The target is a DUF2653 domain-containing protein from Bacillales, possibly just one domain of it: MEKLKLSEQDIVNALCLYIADKKQINPSDIGIELMWDEEYGFSASAAENGRSQILIQANMIEAIRFWLQHELNRDPFAASLELELDDDEGIIAFATYHR

The starting design is an antibody Fv: VH: QITLKESGPTLVKPTQTLTLTCTVSGFSLENYIINWIRQPPGKALEWLGVILILGLAGYNAAFMSRLTITKDNSKNQVVLTMNNMDPVDTATYYCARNLANSNRAILDYWGQGTLVTVSS VL: DIQMTQSPSSLSASVGDRVTITCKASQDINKYLAWYQQKPGKAPKLLIYDASTRHTGVPDRFSGSGYGTDFTFTISSLQPEDIATYFCQQAYSWEATFGQGTKLEIK

Folding the sequences together gives this model.
């Protein structure tokens, strides 16, 4: 069993890379704000070219899977992924590989 | 009313490519994850793959080299393509919706399935 | 790969009986197990997920329990319309795997 930790910046980078890939734009043109709410849970705001959209937890997890495959050359579906709110580190994620 | 329907050929020759279309209604494909599953006659269900909300696809390792899953949200369609069909691929093929907000394959609504026979 | 082993493979019971089916995972899958009902010629229907949570509209005579590797599905009072094959499915990984099924018949 292997457990990888993604920092808040890793999650932001994953979202930027995935949205950039889907829309064929530069990742540097995308602004990401990670959010947590007691009623609605985890989400992100993505802004690009004067447009803004809300990404739900499922979208954030999808971007992390893309990042695992693209940046780490790992099987994006072999891991259990969980988002966590950490008092000190903010919004982070864990990828657990259970070979 | 939530429905999923598989359509495509019911008879395919060995080595040919199978293309199946899952047409959905009663929910927005933009908000739900779709899985493909098959059931060979008299055997257990086999998960084939998934397409996530924003279009990232994942596949069963045993079929990964032969499968492609794509979707078109504007047409409410998910498409399964399976290359190099063999008689062992004879099965009923289902598309199924993932339970909302689940990060796991929990399949709350299924299509009726379509039987695909692979023979000469 | 996570293997799911169901028992029994078939079972006969009378209307009103309590029916119990078990499912064993080849590794720890936490609570992440689902139960489905499949009638002949029909698609599976989700009954239970996360080991014990009933899906919307599922009668309360259907229940599930378990954690880790050993899981149990129970019909508290068998009804005639419950004739079907039942299977478990691990949802621990996206590459879902299914048990072989338990055929349930009425005596």
């Amino acid at each position: 069993m292997e457990k990888l930790k993604l920092s808040e910046q890793d999650i932001v980078n994953a979202l930027c890379l995935y949205i950039a890939d889907k829309k064929q734009i530069n990742p540097s043109d995308i602004g990401i704000e990670l959010m947590w709410d007691e009623e609605y849970g985890f989400s992100a705001s993505a802004a690009e070219n004067g447009r803004s959209q809300i990404l739900i937890q499922a979208n954030m997890i999808e971007a992390i899977r893309f990042w695992l495959q693209h940046e780490l050359n790992r099987d994006p579906f072999a891991a259990s992924l969980e988002l966590e709110l950490d008092d000190d580190e903010g919004i982070i994620a864990f990828a657990t590989y259970h070979r | 009313q939530i429905t999923l329907k598989e359509s495509g050929p019911t008879l395919v020759k060995p080595t040919q490519t199978l293309t199946l279309t899952c047409t959905v209604s009663g929910f927005s494909l933009e908000n739900y994850i779709i899985n493909w599953i098959r059931q060979p006659p008299g055997k257990a269900l086999e998960w084939l793959g998934v397409i996530l909300i924003l279009g990232l696809a994942g596949y069963n390792a045993a079929f990964m080299s032969r499968l492609t899953i794509t979707k078109d949200n504007s047409k409410n369609q998910v498409v399964l393509t399976m290359n190099n069909m063999d008689p062992v691929d004879t099965a009923t093929y289902y598309c199924a919706r993932n339970l909302a907000n689940s990060n796991r394959a929990i399949l709350d609504y299924w299509g009726q399935g379509t039987l695909v026979t692979v023979s000469s | 790969d996570i293997q799911m082993t169901q028992s029994p493979s078939s079972l006969s019971a009378s209307v009103g009986d309590r029916v119990t089916i078990t499912c064993k995972a080849s590794q720890d899958i936490n609570k992440y197990l689902a139960w489905y009902q499949q009638k002949p010629g029909k698609a599976p229907k989700l009954l239970i997920y996360d080991a014990s949570t009933r899906h919307t509209g599922v009668p309360d005579r259907f229940s599930g329990s378990g954690y880790g590797t050993d899981f149990t599905f129970t019909i508290s009072s068998l009804q005639p319309e419950d004739i079907a094959t039942y299977f478990c499915q691990q949802a621990y990984s996206w590459e879902a795997t299914f048990g072989q099924g338990t055929k349930l018949e009425i005596k």

All structures and effects described here come from computation, and none from experiment. Residues are numbered sequentially along each chain, not by an antibody scheme.

The Fv sits mainly on CDR-H2. The backbone of VH residues 53 to 56 hydrogen-bonds to E62 in a target helix, while VH V50, L52 and L56 and VL W94 gather around F77 in a target loop. VH N103 reaches target I61, R65 and L81, and VL Y92 rests against target H98. Each design is compared with the reference, the best so far, which is initially this Fv.

The first design carries VH L54Y. The leucine lies against target Y18, N59 and E62, and its backbone hydrogen-bonds to Y18, K22 and E62. As a variant of the reference, L54Y is a weaker predicted binder. It yields no reliable pose, so the cause is uncertain, though the tyrosine hydroxyl may be hard to accommodate.

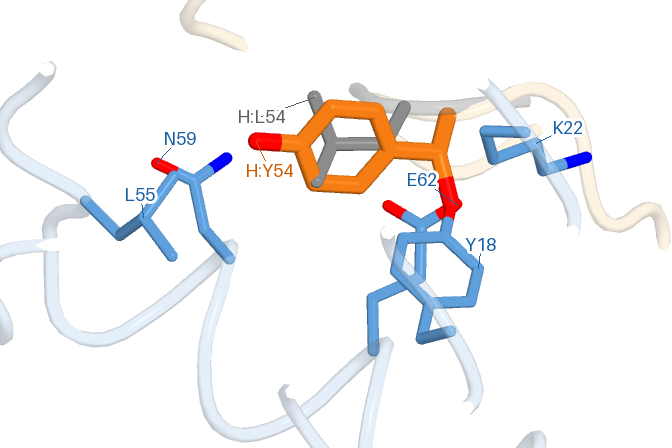
VH L54Y beside target Y18, K22, N59 and E62, with the old side chain gray, the new one orange and target residues blue. In every panel, a dashed line is a polar contact in that particular model; only those that persist from model to model count as bonds in the text.

VH N103T changes a CDR-H3 asparagine that touches target I61 and hydrogen-bonds to R65 and the L81 backbone. The computed outcome is a destabilized complex. The model cannot place this design with confidence. Threonine, shorter and branched near the backbone, may fail to reach the same partners.

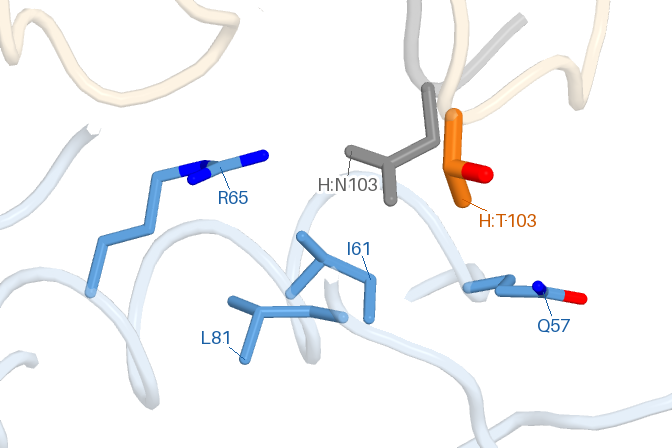
VH N103T near target Q57, I61, R65 and L81.

VH L54W returns to the leucine beside target Y18, N59 and E62. The substitution enhances predicted affinity, and this design becomes the reference. Tryptophan keeps those neighbours and adds packing against target I19, K22 and L55, although only the backbone bond to E62 remains. Its broad ring probably covers nonpolar surface that leucine leaves open.

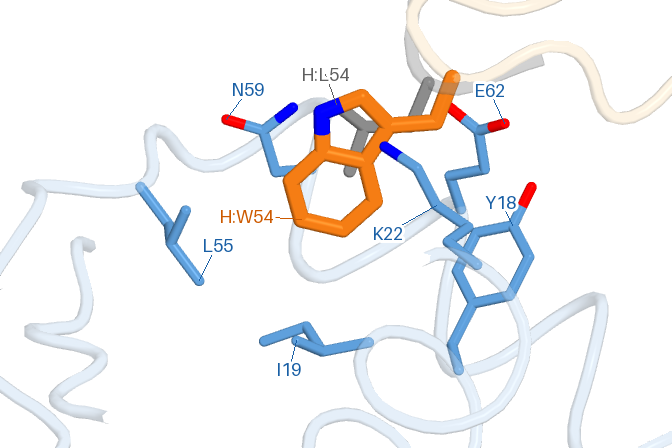
VH L54W among target Y18, I19, K22, L55, N59 and E62.

VH W54N puts a small amide in place of the ring spanning target Y18, I19, K22 and L55. By the model's reckoning, this variant is a far weaker binder than the reference. No dependable pose emerges, but a small polar group is presumably a poor substitute for so much hydrophobic packing.

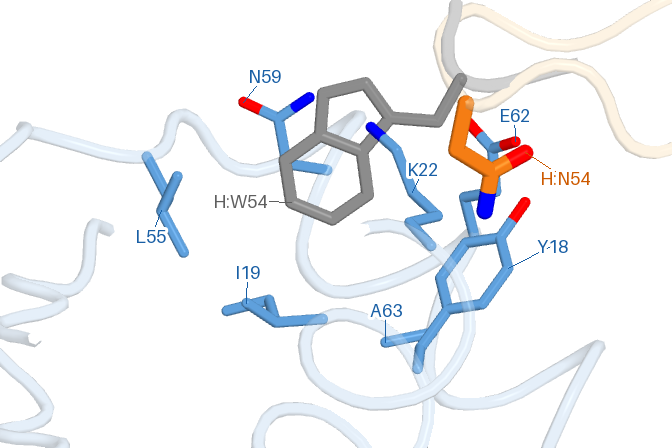
VH W54N, laid onto the reference pose, near target Y18, I19, K22 and L55.

In VH L52I+G55K, the original leucine contacts target E62 and F77, and the glycine backbone bonds to E62. When the pair is introduced into the reference, predicted binding is greatly weakened, and the pose is uncertain. Either isoleucine's branching or a side chain in place of glycine could distort the loop, but their effects cannot be separated.

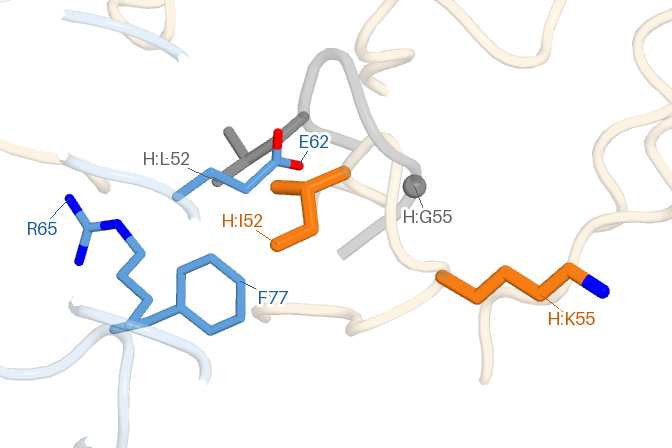
VH L52I+G55K beside target E62, R65 and F77.

VL Y92N alters a CDR-L3 tyrosine that packs against and hydrogen-bonds to target H98, while its backbone bonds to S80. This variant is predicted to bind about as well as the reference, which stays in place. Asparagine retains both interactions with target H98, though the S80 bond disappears, suggesting that the ring is dispensable.

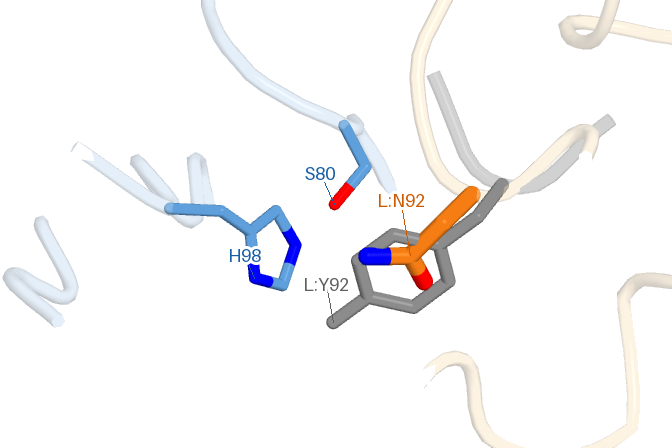
VL Y92N with target S80 and H98.

VH G58M+N103W enlarges two residues: a glycine that only grazes target F77, and the asparagine that contacts target I61 and the L81 backbone. The modelled outcome is a strongly destabilized complex with no trustworthy pose. Crowding is plausible, but neither mutation can be singled out.

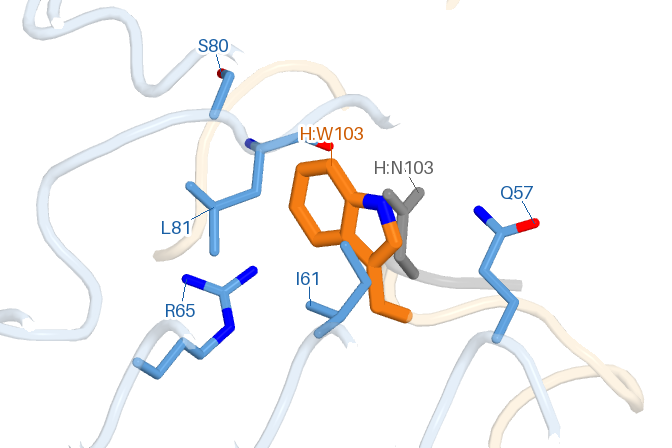
VH N103W, overlaid on the reference pose, near target I61, R65, S80 and L81.

The next design is VH A57K + VL E95P. The CDR-H2 alanine only brushes target F77, and the CDR-L3 glutamate has no lasting target contact. Together the substitutions greatly enhance predicted affinity, and both enter the reference. Neither new residue gains contacts. Elsewhere, VH R104 now hydrogen-bonds to target S80 and the L81 backbone, and VL Q27 meets target H98. Proline might stiffen its loop, or the added net positive charge might help, but the local contacts do not explain the gain or assign it to either mutation.

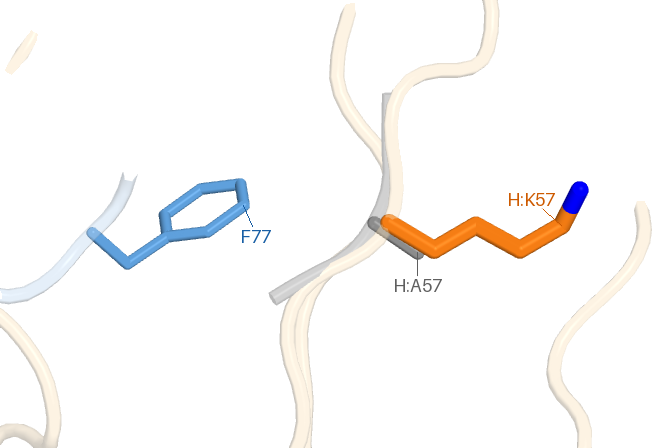
VH A57K near target F77.

VH L52N replaces the leucine lying against target E62 and F77. By the model's reckoning, the variant binds far more weakly than the reference. Its placement is unresolved. Since asparagine is close to leucine in size, the likely problem is a polar group beside the target's phenyl ring.

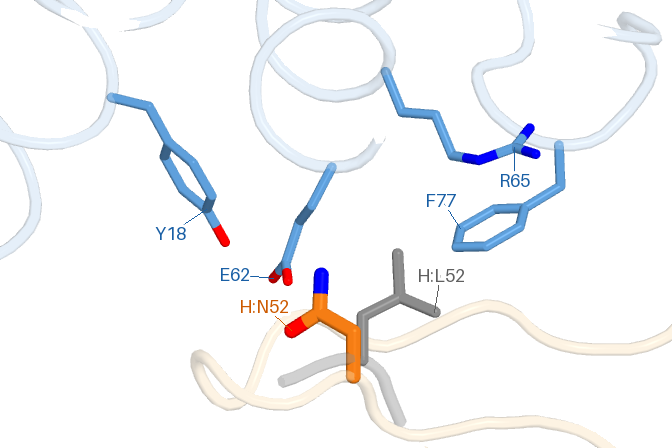
VH L52N, laid onto the reference pose, with target Y18, E62, R65 and F77.

VH W54F trims a ring that now contacts target L15, Y18, I19, K22, L55, N59 and E62. When it is introduced into the reference, predicted binding is weakened. Phenylalanine preserves the backbone hydrogen bonds and most of the packing, but loses target L15 and I19. Tryptophan's advantage probably lies in reaching those hydrophobic residues.

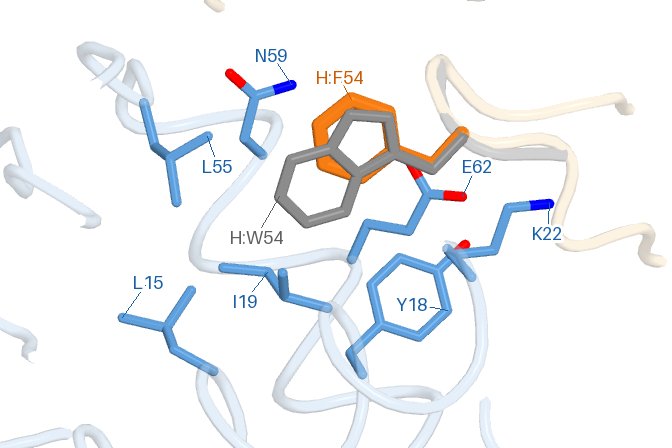
VH W54F among target L15, Y18, I19, K22 and L55.

VH N103D puts a charge where the asparagine, in the current reference, only packs against target I61. This variant is a stronger predicted binder and becomes the reference. Aspartate keeps that contact and forms a salt bridge with target R65, so a similar shape with a negative charge seems to suit the site. Nearby, VH I53 gains target I56, and VH N101 trades a bond to the target Q57 backbone for one between its own backbone and that of A58. VL Y32 and W94 lose their packing against target E82 and R65, respectively.

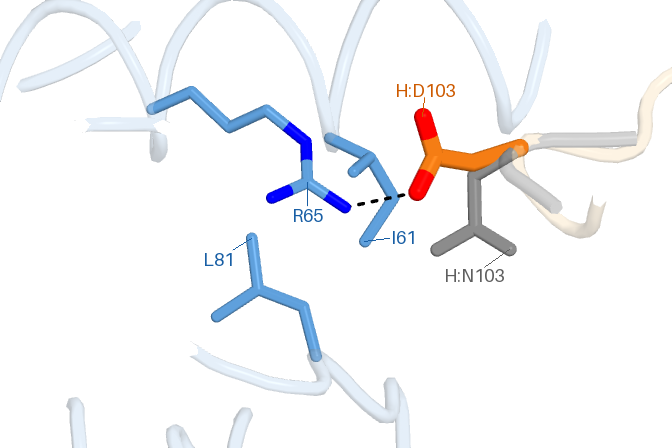
VH N103D beside target I61, R65 and L81.

VL W94Y changes the CDR-L3 tryptophan resting on target F77. The computed outcome is a more stable complex, and the mutation is carried forward. Tyrosine contacts both target F77 and R65, and VL Y32 regains target E82. VH D103 exchanges its salt bridge for a hydrogen bond to target Q57. The smaller ring may fit better beside the arginine, and the salt bridge appears not to be essential.

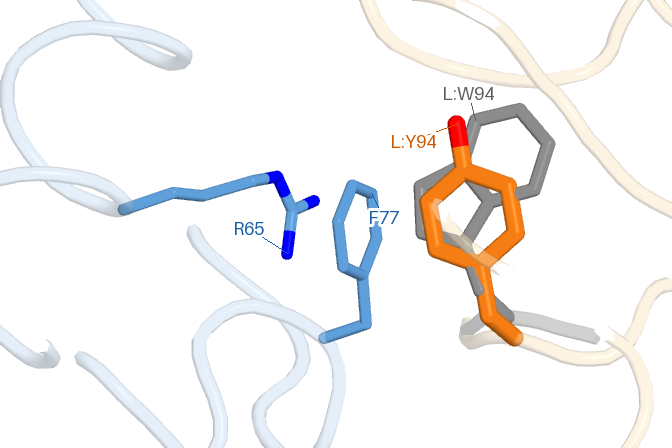
VL W94Y with target R65 and F77.

VH D103F replaces the aspartate that bonds to target Q57 and touches I61. The substitution reduces predicted affinity. Phenylalanine packs against target A58, I61 and L81, and VH W54 picks up target L15. However, the Q57 bond goes, as do those from VH N101 to target A58 and from VH R104 to target S80. The added packing apparently does not repay the lost hydrogen bonds.

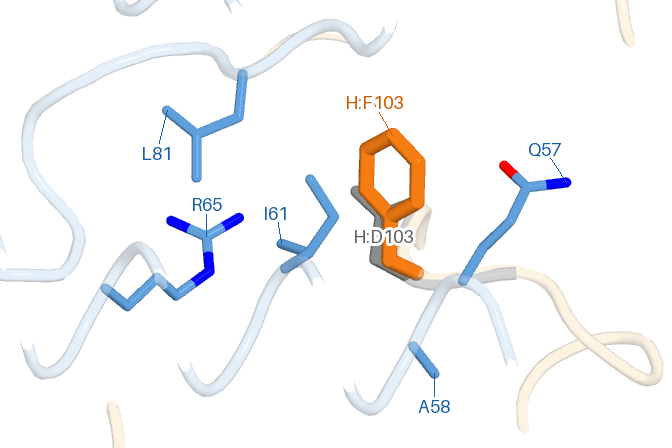
VH D103F among target Q57, A58, I61, R65 and L81.

VL Y94F removes the hydroxyl from the ring lying against target R65 and F77. By the model's reckoning, this variant is about as good a binder as the reference, which keeps its tyrosine. Both contacts persist, suggesting that the ring does the work.

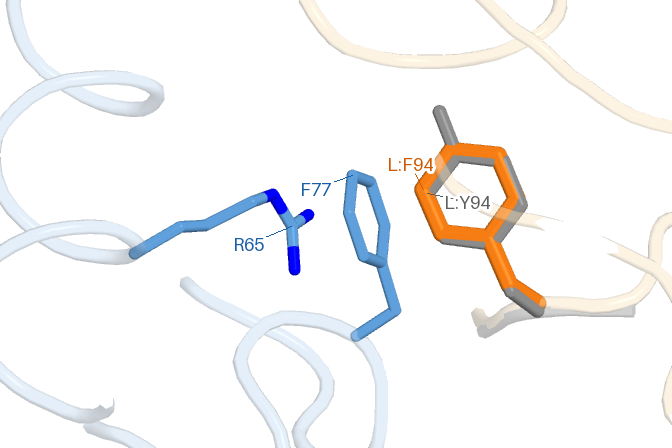
VL Y94F beside target R65 and F77.

VH K57Q removes the charge from a residue that only skims target F77. When it is introduced into the reference, predicted binding is essentially unchanged, and lysine stays. Glutamine makes the same marginal contact, so a positive charge here seems unnecessary.

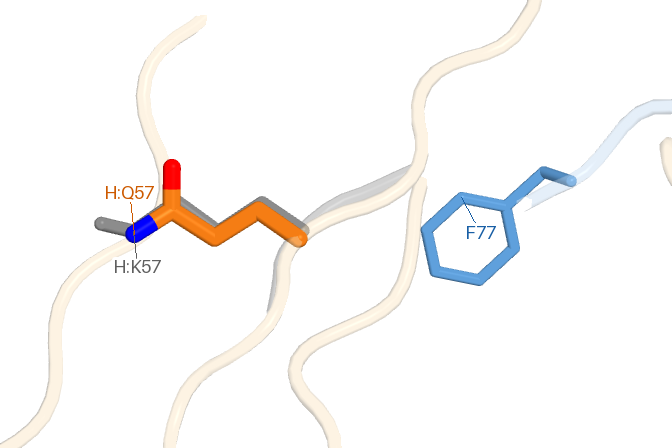
VH K57Q near target F77.

The best design combines VH L54W+A57K+N103D with VL W94Y+E95P. Its interface is confidently modelled, and it is predicted to bind far better than the start. Its sequence is: VH: QITLKESGPTLVKPTQTLTLTCTVSGFSLENYIINWIRQPPGKALEWLGVILIWGLKGYNAAFMSRLTITKDNSKNQVVLTMNNMDPVDTATYYCARNLANSDRAILDYWGQGTLVTVSS VL: DIQMTQSPSSLSASVGDRVTITCKASQDINKYLAWYQQKPGKAPKLLIYDASTRHTGVPDRFSGSGYGTDFTFTISSLQPEDIATYFCQQAYSYPATFGQGTKLEIK

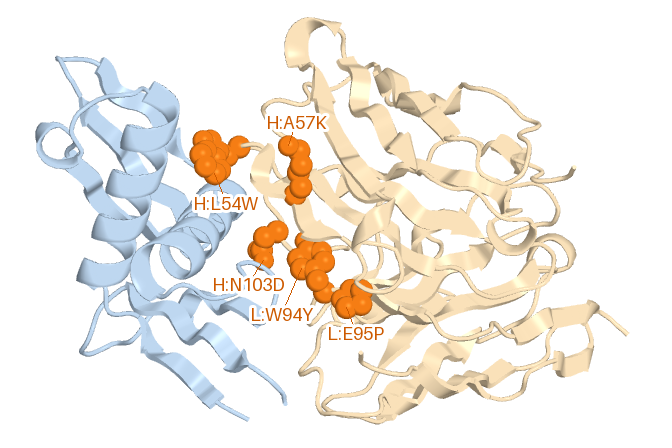
The final complex, with the target pale blue, the binder pale orange and side chains that differ from the start as orange spheres.

Against this target, the predictions favor a CDR-H2 whose backbone holds target E62, with tryptophan at VH 54 against target Y18 and K22 and leucine at VH 52 beside target F77. At VL 94 they favor a single aromatic ring, tyrosine or phenylalanine, against target R65 and F77. In CDR-H3 they prefer aspartate at VH 103, flanked by hydrogen bonds from VH N101 to target A58 and from VH R104 to target S80 and L81. VH K57 and VL P95 are favored as a pair, although glutamine serves about equally at VH 57, as does asparagine at VL 92.

The predictions disfavor asparagine at VH 52 or 54, tyrosine or phenylalanine at VH 54, and threonine or phenylalanine at VH 103. They also weigh against VH L52I+G55K and VH G58M+N103W, so keeping both CDR-H2 glycines is the cautious choice.